Scientist: How does a minibinder cover an oily patch fringed with both positive and negative charges? That is the problem on PTS fructose transporter subunit IIA from Paenibacillus.

The target: MLITELLDKNYIELNLKGSTKQAVISELGDLLMNGGALTDQAKYENAVLAREEEASTGIGFGIAIPHGKSEGVAKPAIALGIKREGLDWESIDDEDATIIFMLAIPQHQAGNEHLKVLQQLSRKLVDDDFRAALAAAADKDEIYSLLSQIAV

The starting binder: MKYTKEELIERFFELADKAPSKDASREEKIEFIKSLGKLYAEIGKSLDEEDKEDINILKFVAQEIYYEIFN

Colleague: All structures and binding effects here are computed, not measured. Each mutant is compared with the reference, the best binder so far.

Scientist: Binder N56 rests on target I92, while E64 pairs with R51, hydrogen-bonds to H67 and touches L118. Would N56D with E64Y raise or lower binding?

Colleague: Lower it, the predictions say. No reliable pose emerges, so losing the R51 salt bridge is only a possible cause.

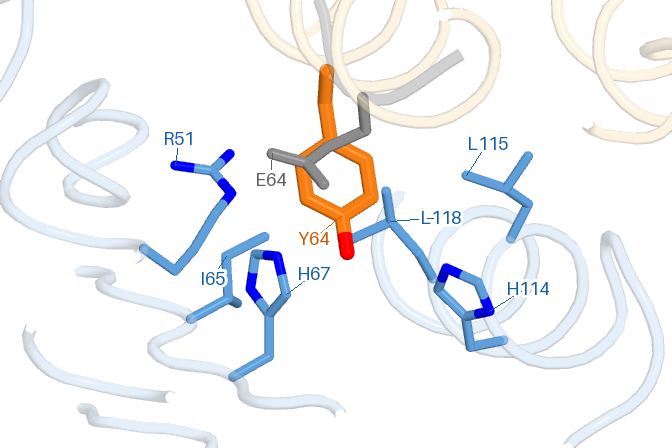
E64Y near target R51 and H67, with the old side chain gray, the new orange and target residues blue. Throughout, dashed lines are the polar contacts of just the one model drawn; only those that persist from model to model count as bonds in the text.

Scientist: Binder D17 pairs with target R123, and D54 sits near D128. Tell me if D17E with D54Q compromises binding.

Colleague: It doesn't; predicted binding strengthens. E17 keeps the salt bridge and adds a backbone hydrogen bond with target Q119. Q54 touches F61 and bonds to V126's backbone, probably also relieving repulsion from D128. Both enter the reference.

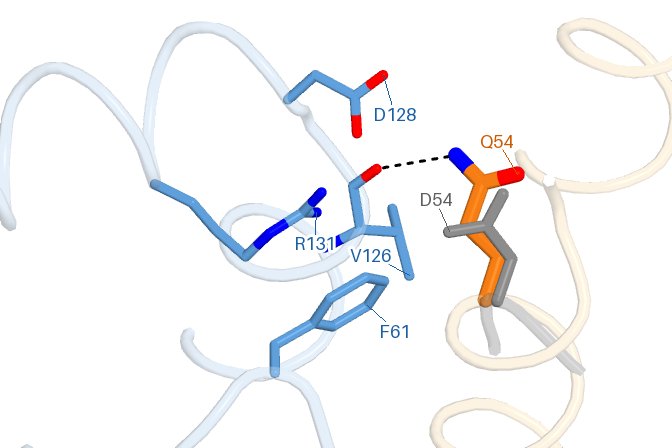
D54Q near target F61, V126 and D128.

Scientist: Binder E10 pairs with target R123, and F60 covers T57, I59, I65 and H67. Is E10Q with F60L better or worse?

Colleague: Worse; predicted binding drops. Q10 only hydrogen-bonds to R123, and L60 reaches only I59. Lost charge or lost coverage could explain it.

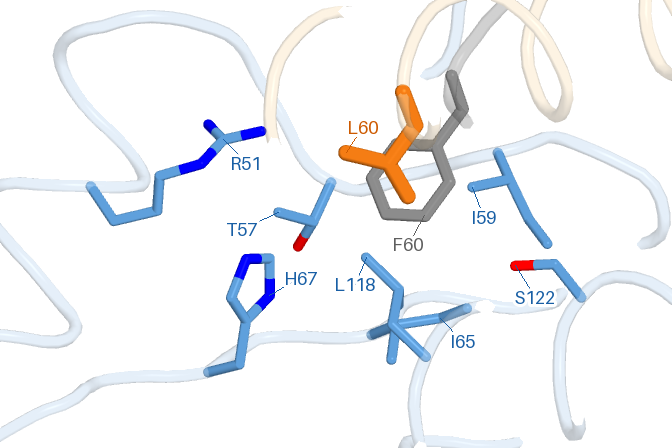
F60L near target I59, I65 and H67.

Scientist: Binder L15 has no lasting contact, and E53 touches target F61 near D93. Say whether L15F with E53G raises binding.

Colleague: It does in the model, and both carry forward. F15 stays off the target and G53 grazes F61. Removing an acid near D93 may help, though neither mutation is isolated.

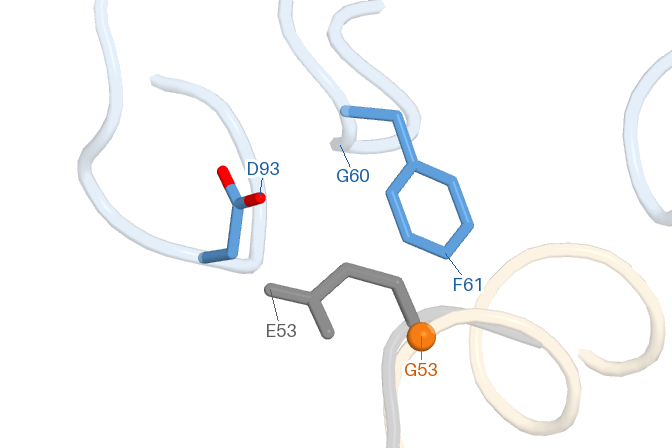
E53G near target F61 and D93.

Scientist: Binder E17 and E64 pair with target R123 and R51. Would E17M with E64L tighten or loosen the grip?

Colleague: Loosen it, by prediction. M17 lies against target K116 and Q119, and L64 against L115 and L118. That packing apparently cannot replace their salt bridges, and binder E68 loses its bridge to K69 too.

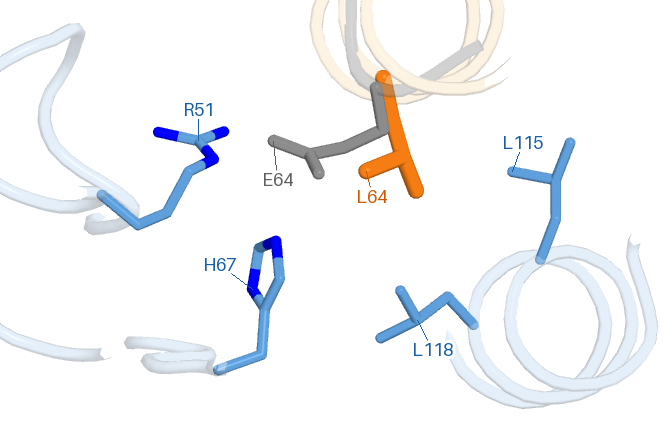
E64L near target R51, L115 and L118.

Scientist: Binder A16 grazes target Q119, and I57 nestles among F61, S122, L125 and V126. Which way would A16T with I57S move binding?

Colleague: Sharply downward, as modelled. T16 hydrogen-bonds to Q119 and S57 to S122, but serine probably leaves the oily patch unfilled. Binder E17 also loses its salt bridge.

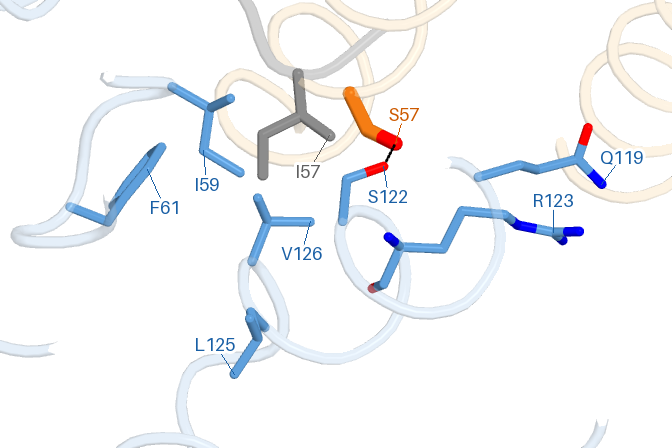
I57S near target F61, S122, L125 and V126.

Scientist: Binder K5 has no lasting contact, and A16 skims target Q119. Should K5G with A16V raise or lower binding?

Colleague: Lower it, by prediction. V16 presses on Q119 while binder V61 loses it, and G5 stays clear. Branching at 16 or glycine at 5 might unsettle the first helix.

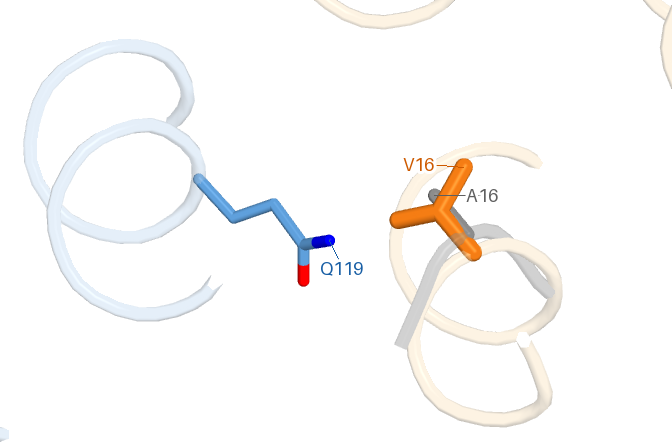
A16V beside target Q119.

Scientist: Binder E10 and E17 both pair with target R123. Tell me if E10W with E17L compromises binding.

Colleague: Yes, predicted binding suffers badly. W10 merely brushes R123, and L17 keeps just the backbone bond with Q119. Binder E14 takes up a salt bridge to R123, apparently too little to compensate.

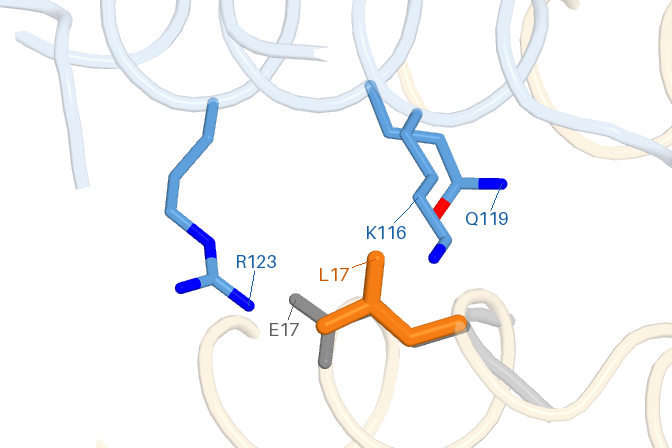
E17L near target Q119 and R123.

Scientist: Binder Q54 hydrogen-bonds to target V126 and D128, while E68 pairs with K69, bonds to H114 and touches L115. Is Q54D with E68N worth ordering?

Colleague: Its predicted binding is far worse. D54 puts a like charge back beside D128, and N68 only rests on H114 and L115. Repulsion and lost polar bonds probably add up.

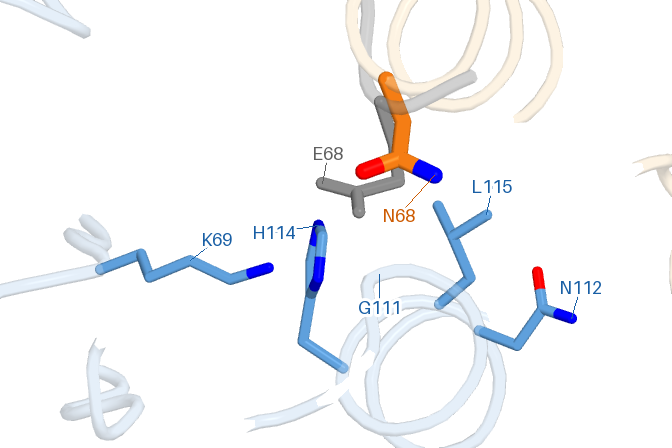
E68N near target K69, H114 and L115.

Scientist: Binder F13 covers target S122, R123 and V126, and Q54 bonds to V126 and D128. Say whether F13D with Q54W raises binding.

Colleague: It doesn't; predicted binding falls steeply. D13 bonds to Q119 and pairs with R123, which binder E17 loses. W54 lies on R123 and V126 without hydrogen bonds. Losing the ring at 13 and the amide at 54 may both matter.

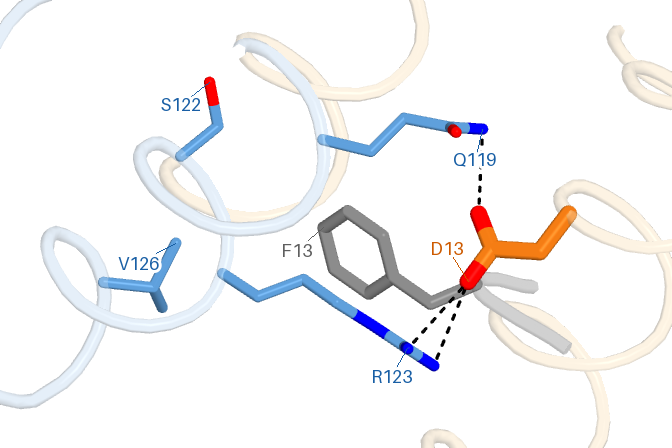
F13D near target Q119, R123 and V126.

Scientist: Binder F13 covers that same patch, and E64 reaches target R51 and H67. Would F13N with E64D tighten or loosen the grip?

Colleague: Loosen it greatly, the model suggests. There is no trustworthy pose to explain why, though asparagine lacks the ring and aspartate has less reach.

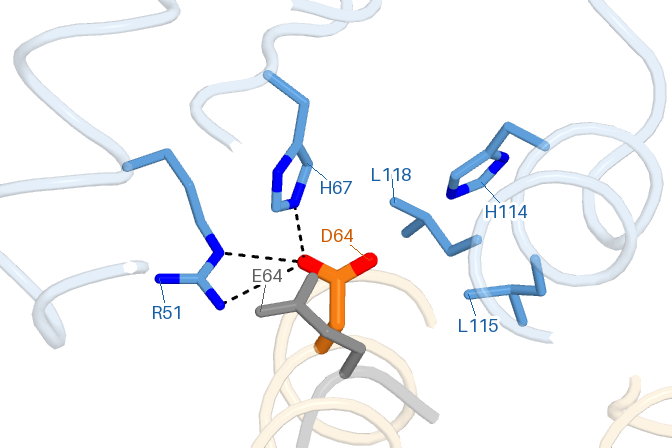
E64D near target R51 and H67.

Scientist: Binder Q54 bonds to target V126 and D128, and E68 to K69 and H114. Where would Q54F with E68S move binding?

Colleague: Downward, by prediction. F54 lies against F61 and V126, and S68 bonds to N112 and H114. The cost may be glutamine's hydrogen bonds, the K69 salt bridge, or both.

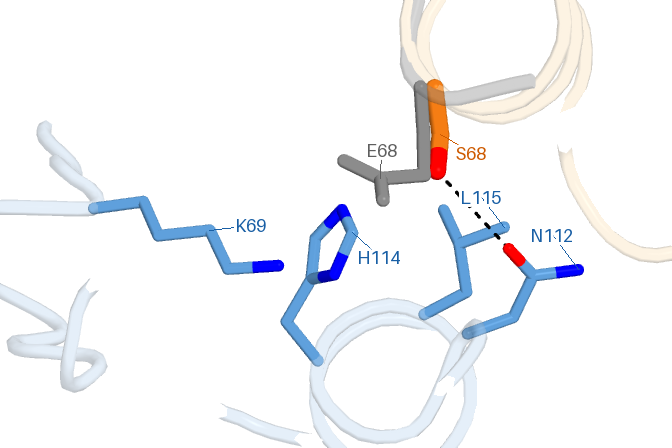
E68S near target K69, N112 and H114.

Scientist: Binder E14 grazes target R123, and E50, in a loop, has no lasting contact. Would E14N with E50K raise or lower binding?

Colleague: Raise it, the predictions say, and both join the reference. N14 hydrogen-bonds to R123, while K50 stays off the target. That bond may help, as may the binder's reduced negative charge.

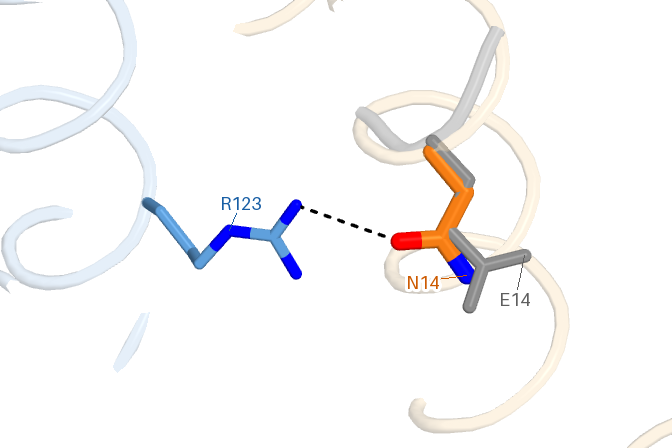
E14N beside target R123.

Scientist: Binder A62 and Q63 have no stable target contacts. Tell me if A62V with Q63E compromises binding.

Colleague: No, predicted binding is intact but no better, so the reference stays. Neither new residue engages the target, which probably explains it.

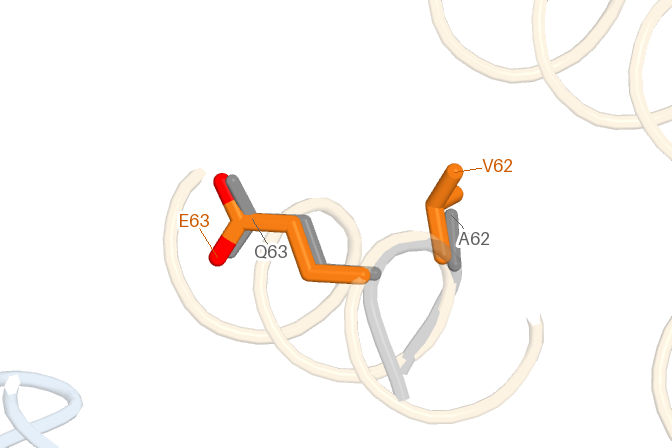
A62V and Q63E, with no target residue close enough to draw.

Scientist: Binder Q63 is off the interface, while E68 holds target K69, H114 and L115. Is Q63E with E68D better or worse?

Colleague: Neither; it is predicted to be about the same. E63 stays clear, and D68 keeps H114 and L115 but loses K69, suggesting that salt bridge is dispensable.

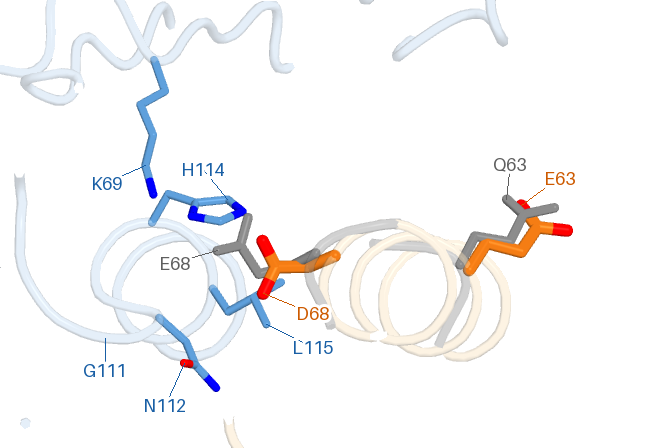
E68D and Q63E, with target K69, H114 and L115.

Scientist: Binder K22 has no lasting contact, and E64 holds target R51, H67 and L118. Say whether K22Y with E64Y raises binding.

Colleague: It doesn't; it lowers predicted binding. Y22 skims target K69, Q109 and A110, and Y64 spreads over H67, L103, I105, L115 and L118. Broader packing seemingly cannot replace glutamate's polar bonds, and binder F13, P20 and I57 lose contacts too.

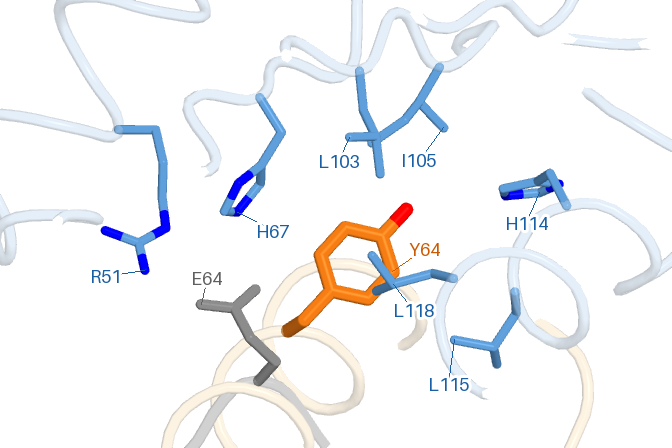
E64Y near target H67, L103, I105 and L118.

Scientist: R26 and G37, in the binder's second helix, have no steady partners on the target. Would R26L with G37I tighten or loosen the grip?

Colleague: Neither, in the model, presumably because both positions remain off the interface.

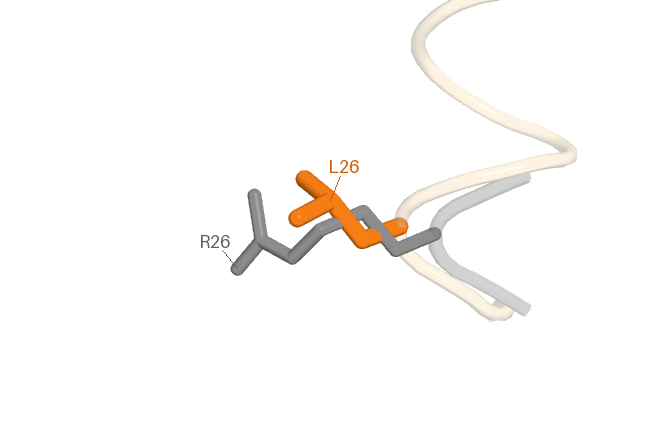
R26L, with no target residue close enough to draw.

Scientist: Binder I33 and K45 also lack lasting target contacts. In what direction, if any, would I33M with K45R move binding?

Colleague: None; predicted binding stays put. These conservative swaps likewise leave the target untouched.

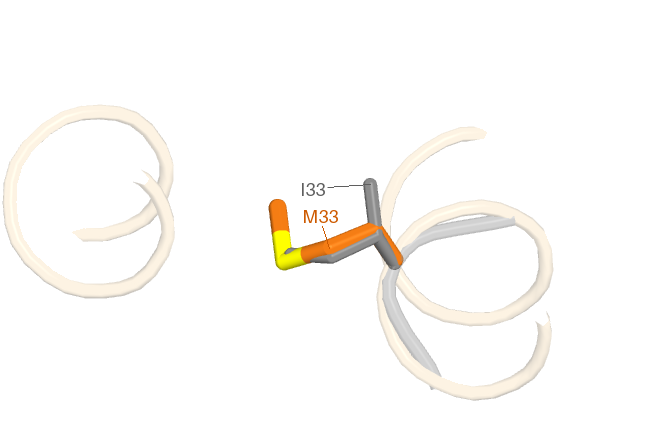
I33M, with no target residue close enough to draw.

Scientist: Which design is best overall?

Colleague: The one carrying E14N, L15F, D17E, E50K, E53G and D54Q, predicted to bind far better than the start, with a confidently modelled interface.

Its sequence: MKYTKEELIERFFNFAEKAPSKDASREEKIEFIKSLGKLYAEIGKSLDEKDKGQINILKFVAQEIYYEIFN

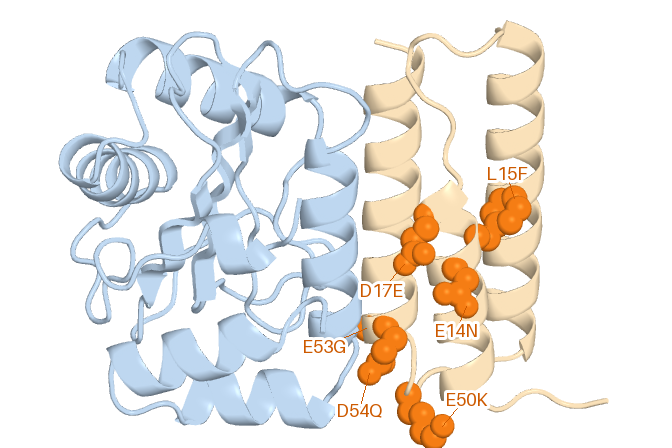
The final complex, target pale blue and binder pale orange, with side chains that differ from the start as orange spheres.

Scientist: So what does this target want?

Colleague: Mutations came in pairs, so individual roles are inferred. The predictions favor a large hydrophobic center: binder I57 on target F61, L125 and V126, F60 on target I59, I65 and H67, and F13 on target S122, R123 and V126.

Around it, they favor matched polar groups: binder E64 for target R51 and H67, E17 and N14 for R123, and Q54 for V126's backbone and D128. Keeping binder E10 also looks prudent, and position 68 accepts either acid beside target H114.

They disfavor shrinking the central side chains, placing acids near target D93 or D128, and trading the polar contacts at binder positions 17, 54 and 64 for hydrophobic bulk.